The target was a c-type cytochrome from Campylobacter sputorum.

Target sequence: MKKFFICLILSIISLSATQTDQSEQDAKKIYKTCANCHGINGDSPALGKSAVINLMNEEQISRALNGYLDGSYGGELKIVMKIEAQKLTKEEMQNVAKYIQTLKK

Starting minibinder sequence: MTAEELKKLSDEELIKLYLEYRDKVAGDPKVMQGVQEANPSSGNEPAYQFAAIILEFAEREKKANQ

All structures and outcomes described here were computed, and none was measured.

The first mutant combined V to F at position 35, in helix 3 of the binder, with K to R at position 62, in helix 4. V35 had rested against target L47, while K62 had no persistent partner. The predicted effect on binding was favorable, and the mutant became the working design. F35 reached target C37 as well as L47, R62 formed a salt bridge with target E76, and binder E61 gained one with target K78. Both broader nonpolar contact and charge pairing may have helped, but their shares could not be separated.

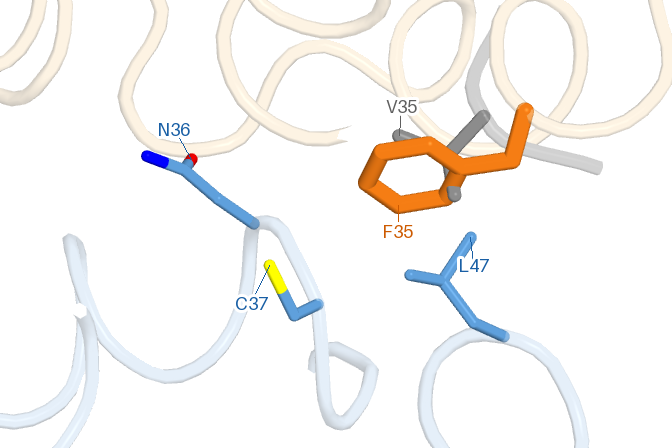
V to F at position 35, with the old side chain in gray, the new one in orange, and target N36, C37 and L47 in blue. In every panel, a dashed line is a polar contact in that particular model; some don't hold up in repeat predictions, and the text doesn't count them.

The mutation K to R at position 7 altered a helix 1 residue that had no lasting contact with the target. With it in place, the binder was expected to bind about as well as before, and the mutation was not kept. R7 found no partner either, consistent with a charge-preserving exchange outside the interface.

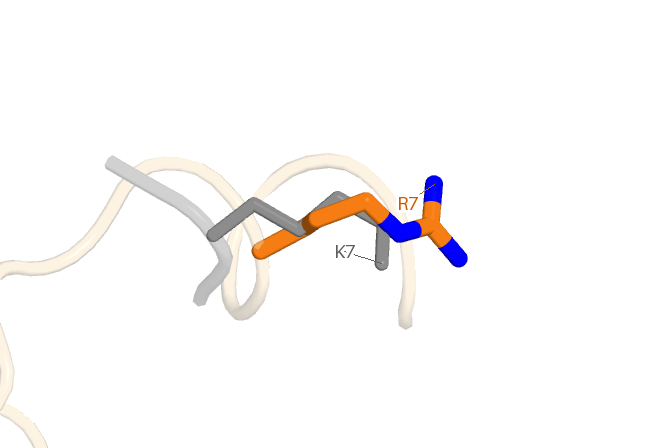
K to R at position 7, with no target residue near enough to draw.

In helix 2, A to F at position 26 replaced a small side chain that had touched target K32. Modelled affinity increased relative to the working design, and the mutation was carried forward. F26 lay against target T33 and N36, where its ring probably covered surface that a methyl group could not. Neighboring contacts also rearranged: binder Q36 gained a hydrogen bond to the backbone of target N36, while binder G27 lost its bond to that residue.

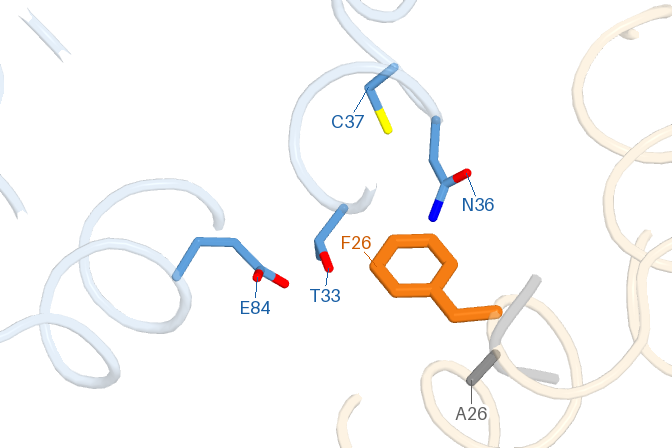
A to F at position 26 near target T33, N36, C37 and E84, with the old binder superimposed on the new pose.

One turn earlier, R to Y at position 22 removed an arginine that had formed a salt bridge with target E84 and lain against the like-charged target K87. Predicted affinity was greatly reduced, so R22 stayed. Y22 only grazed target T33, N36 and E84, and binder F26 lost contact with T33. The salt bridge was apparently worth more than any relief from repulsion by K87.

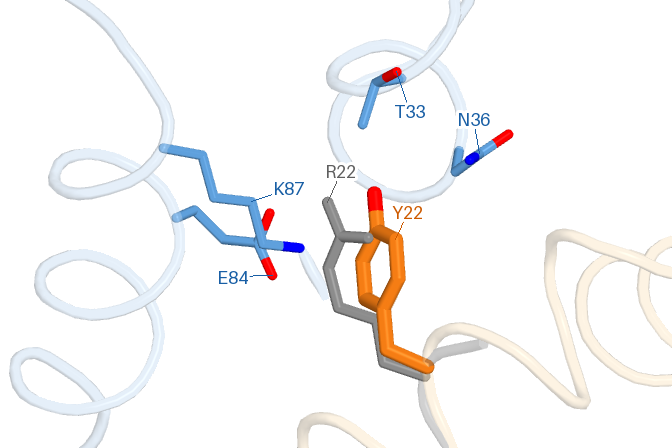
R to Y at position 22, beside target T33, N36, E84 and K87.

The mutation I to A at position 54 shortened a helix 4 residue that had been seated against target L47 and L77. Given this change, the binder was predicted to bind less well, and I54 was retained. A54 scarcely reached either leucine, suggesting that this hydrophobic patch needed a larger side chain to cover it.

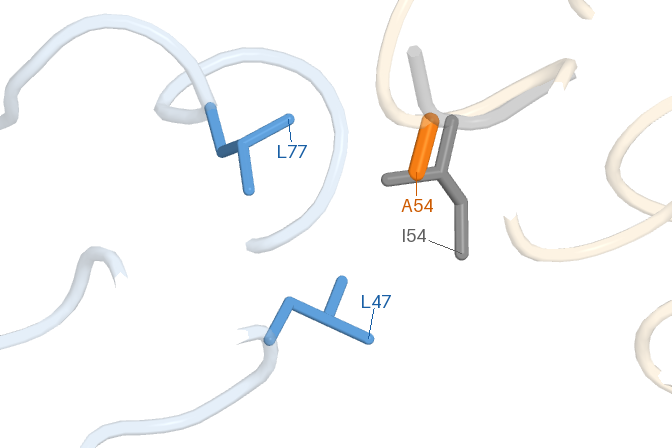
I to A at position 54, beside target L47 and L77.

The next mutant paired R to H at position 22 with F to A at position 35. R22 had engaged target E84 and K87, and F35 had leaned on target L47. Introducing both gave much looser computed binding, and neither was adopted. The binder could not be placed reliably on the target, so its new contacts were unknown. Histidine is shorter than arginine and mostly neutral, and alanine offers little surface, so a charge pair and a hydrophobic contact may have been lost together.

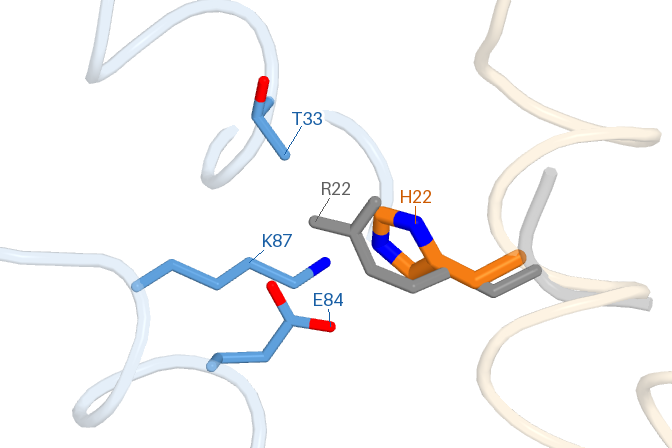
R to H at position 22, with target T33, E84 and K87.

In helix 4, R to G at position 62 removed the side chain that had paired with target E76. The effect on modelled binding was unfavorable, and the working design kept R62. G62 made no sustained contact, although binder F57 gained one with target V80. Loss of the salt bridge was a likely cause, perhaps compounded by the low helix propensity of glycine.

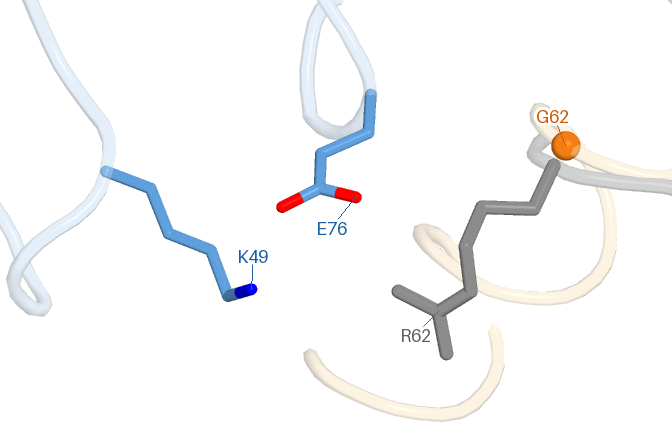
R to G at position 62, with target K49 and E76.

In the same helix, F to I at position 57 replaced a ring that had rested on target I79. The resulting binder was expected to bind far more weakly and was set aside. I57 touched target V80 instead, and the salt bridge between binder E61 and target K78 disappeared. The ring may therefore have both covered I79 and held this part of the helix in position for charge pairing.

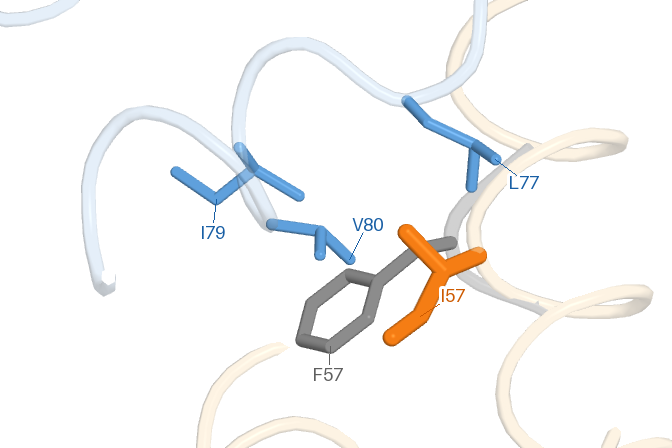
F to I at position 57, beside target L77, I79 and V80.

R to W at position 22 was then combined with A to V at position 58, in helix 4. R22 had contacted target E84 and K87, while A58 had sat against target E76 and L77. Predicted affinity fell far below that of the working design, which was retained. No dependable arrangement of the complex emerged. Tryptophan could not supply the charge of arginine, and branched valine may have crowded the target loop, but neither effect was isolated.

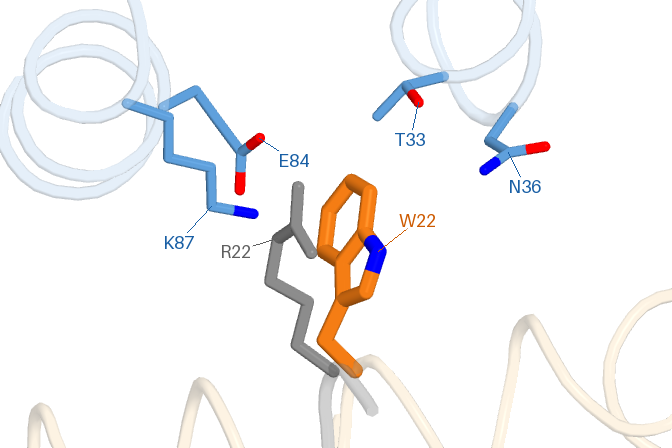
R to W at position 22, with target T33, N36, E84 and K87.

Another mutant carried A to N at position 58 and E to N at position 61. Both sites faced one target loop, where A58 had touched E76 and L77, and E61 had touched E76 and formed a salt bridge with K78. Computed affinity was sharply reduced, and the pair was discarded. The binding geometry was too uncertain to assign contacts. Plausible causes were the loss of negative charge opposite K78 and the arrival of a polar amide beside L77.

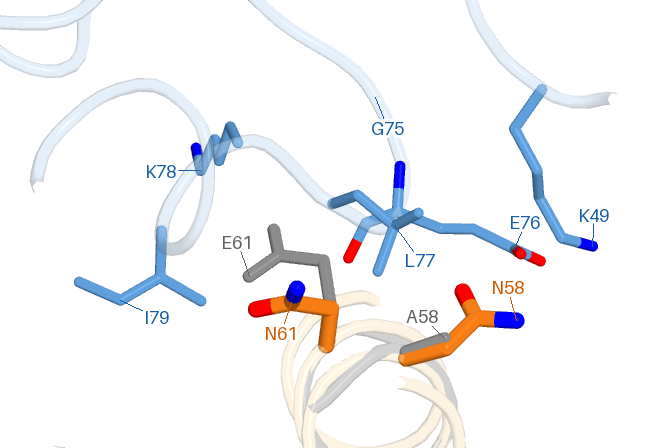
E to N at position 61 and A to N at position 58, superimposed on the earlier design's pose, with target K49 and G75 to I79.

The mutation S to G at position 42 fell in a binder loop, where serine had no regular contact with the target. The binder was predicted to bind essentially no differently, and S42 remained. Glycine likewise made no lasting contact, and any added flexibility seemed to matter little.

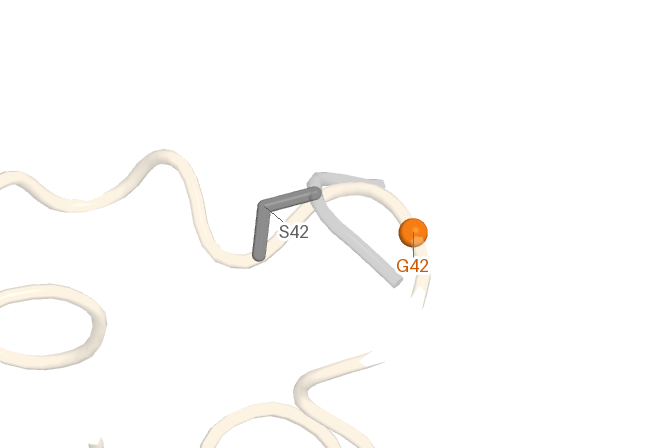
S to G at position 42, with the old binder superimposed on the new pose and no target residue close enough to show.

Four mutations were next made together: F to R at position 26, I to L at position 54, A to E at position 58 and R to P at position 62. On the target, F26 had contacted T33 and N36, I54 had met L47 and L77, A58 had touched E76 and L77, and R62 had paired with E76. Their introduction loosened predicted binding, and none was kept. The binder shifted on the target: R26 only brushed N36, L54 met L47 and V80, E58 lay against L77, and P62 had no stable partner. The lost ring, the lost salt bridge and a proline within a helix could each have contributed.

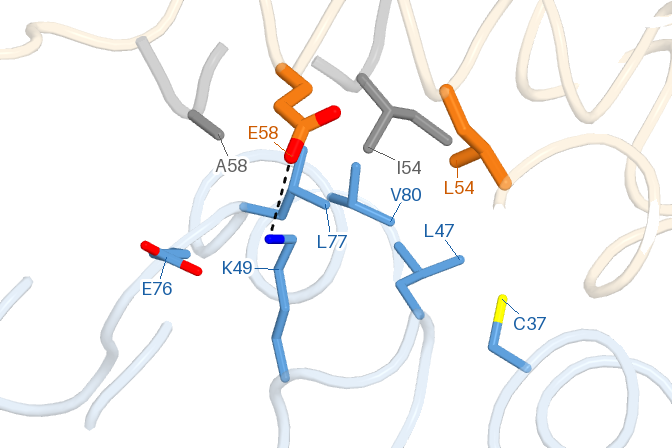
I to L at position 54 and A to E at position 58, with target C37, L47, K49, E76, L77 and V80.

A further mutant combined L to I at position 6 in helix 1, P to Y at position 40 and G to P at position 43 in a loop, and L to E at position 55 in helix 4. None of the original residues had consistently touched the target. The computed effect on binding was favorable, and all four entered the working design. The new residues made no persistent target contact either, so the contacts did not explain the gain. An indirect effect on the binder's fold was possible.

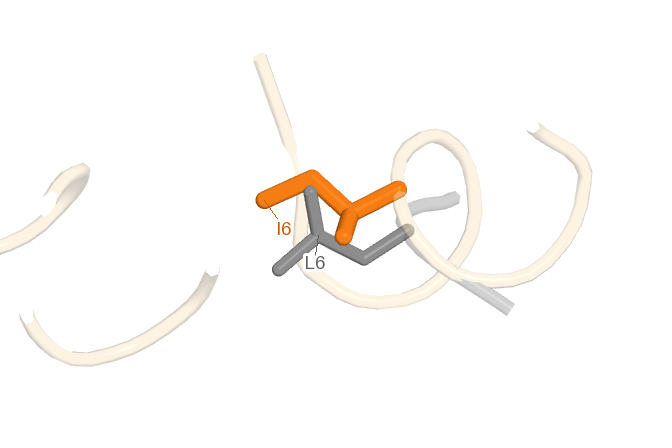
L to I at position 6, with no target residue within drawing range.

M to S at position 32, in helix 3, was tested with R to K at position 62. M32 had lain against target N36, and R62 had formed its salt bridge with target E76, close to target K49. With both in place, the binder was expected to bind less well, and the working design stood. Neither S32 nor K62 held a contact. Serine was probably too short to reach N36, while lysine, as in the starting design, did not pair with E76 despite its positive charge.

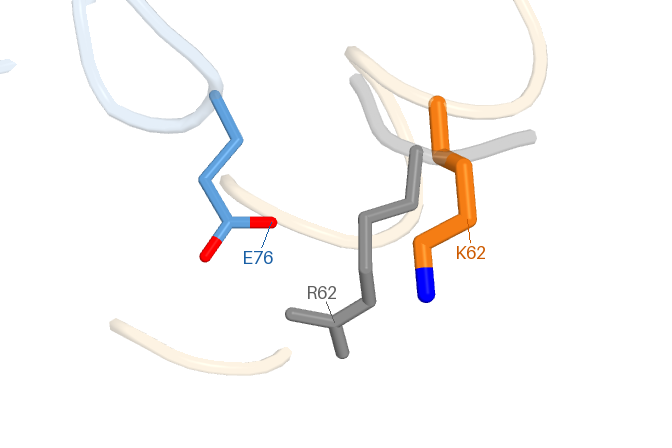
R to K at position 62, with target E76.

M to L at position 32 was then made alone, again replacing the methionine that had touched target N36. Modelled affinity increased over that of the working design, and L32 was carried forward. Leucine touched the same residue, so no new contact accounted for the result. Its less flexible side chain may have preserved the packing at a smaller entropic cost.

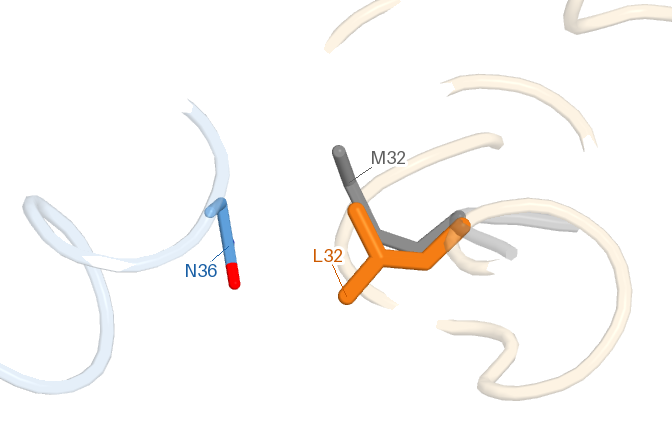
M to L at position 32, beside target N36.

The next mutant joined R to A at position 22 with A to E at position 58. R22 had engaged target E84 and K87, and A58 had touched target L77. Predicted affinity was greatly reduced, and both mutations were dropped. No trustworthy placement of the binder was obtained. Because E58 had appeared earlier in a mutant with a milder decline, suspicion fell on the loss of the arginine, although the differing backgrounds left this unproven.

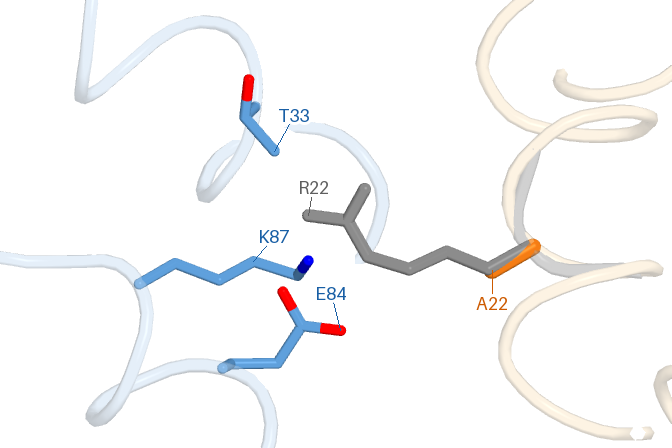
R to A at position 22, superimposed on the earlier design's pose, with target T33, E84 and K87.

The mutation E to D at position 61 shortened by one methylene the side chain that had touched target E76 and paired with target K78. Given this change, the binder was predicted to bind far less well, and E61 was retained. D61 formed hydrogen bonds to the backbone of target L77 and K78 but no salt bridge. Negative charge alone thus seemed insufficient without the reach of glutamate.

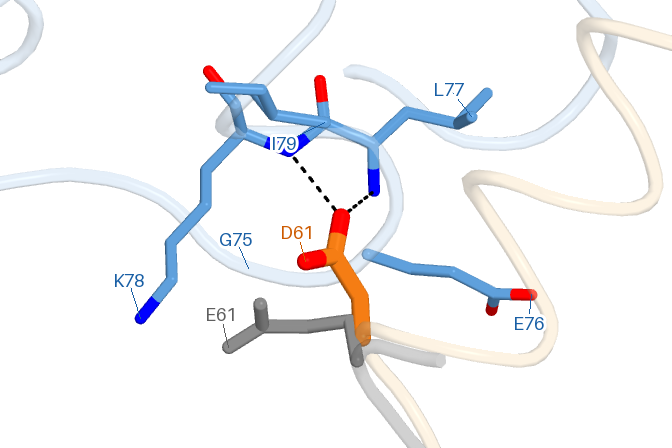
E to D at position 61, with target G75, E76, L77, K78 and I79.

In helix 2, Y to L at position 18 replaced a residue that had covered target V80 and I83 and formed a hydrogen bond with target E84. Introducing it gave much looser modelled binding, so Y18 stayed. L18 touched target I79 and I83 but had no hydroxyl to offer E84. Binder I15, F57 and A58 also lost contact with target I83, V80 and L77, respectively, suggesting that tyrosine had helped to seat both helices.

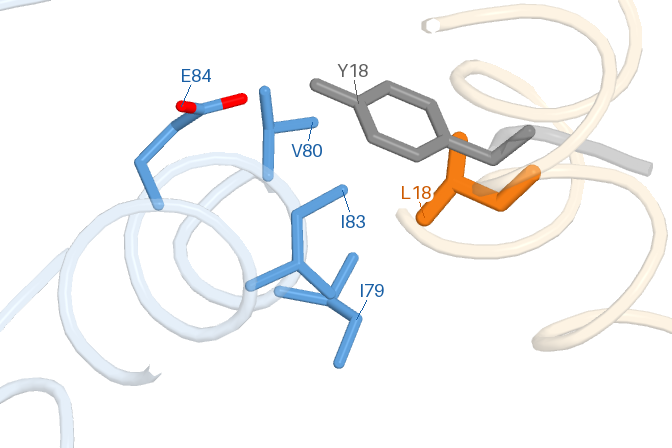
Y to L at position 18, beside target I79, V80, I83 and E84.

The best design overall was therefore the working design obtained with M to L at position 32. It also carried the earlier replacements I6, F26, F35, Y40, P43, E55 and R62. Its interface was modelled with confidence, and it was predicted to bind far better than the starting design.

Final sequence: MTAEEIKKLSDEELIKLYLEYRDKVFGDPKVLQGFQEANYSSPNEPAYQFAAIIEEFAERERKANQ

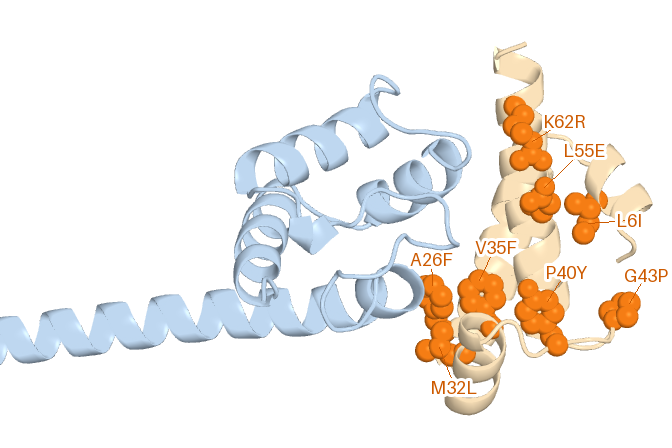
The whole final complex, with the target in pale blue, the binder in pale orange and the side chains that differ from the start as orange spheres.

Taken together, the predictions favored a binder that covered the target's nonpolar surface and paired with the charges around it. In helix 2, this meant I15 against target I83, a tyrosine at position 18 offering a ring to target V80 and I83 and a hydroxyl to E84, an arginine at position 22 paired with the same glutamate, and an aromatic ring at position 26 over target T33 and N36. In helix 3, leucine was preferred at position 32 beside target N36, whose backbone bonded with binder Q36. F35 covered target L47, though it was never tested alone. Helix 4 called for a large aliphatic residue at position 54 against target L47 and L77, phenylalanine at position 57 over target I79 and V80, glutamate at position 61 for target K78, and arginine at position 62 for target E76. Alanine appeared safest at position 58, beside target L77, but larger residues were tried there only alongside other mutations.

The predictions disfavored replacing binder R22 with a neutral residue, trading the rings at positions 18 and 57 for aliphatic side chains, and trimming positions 54 or 62. They also argued against assuming that equal charge made residues interchangeable, since neither aspartate at position 61 nor lysine at position 62 maintained the salt bridge with the target.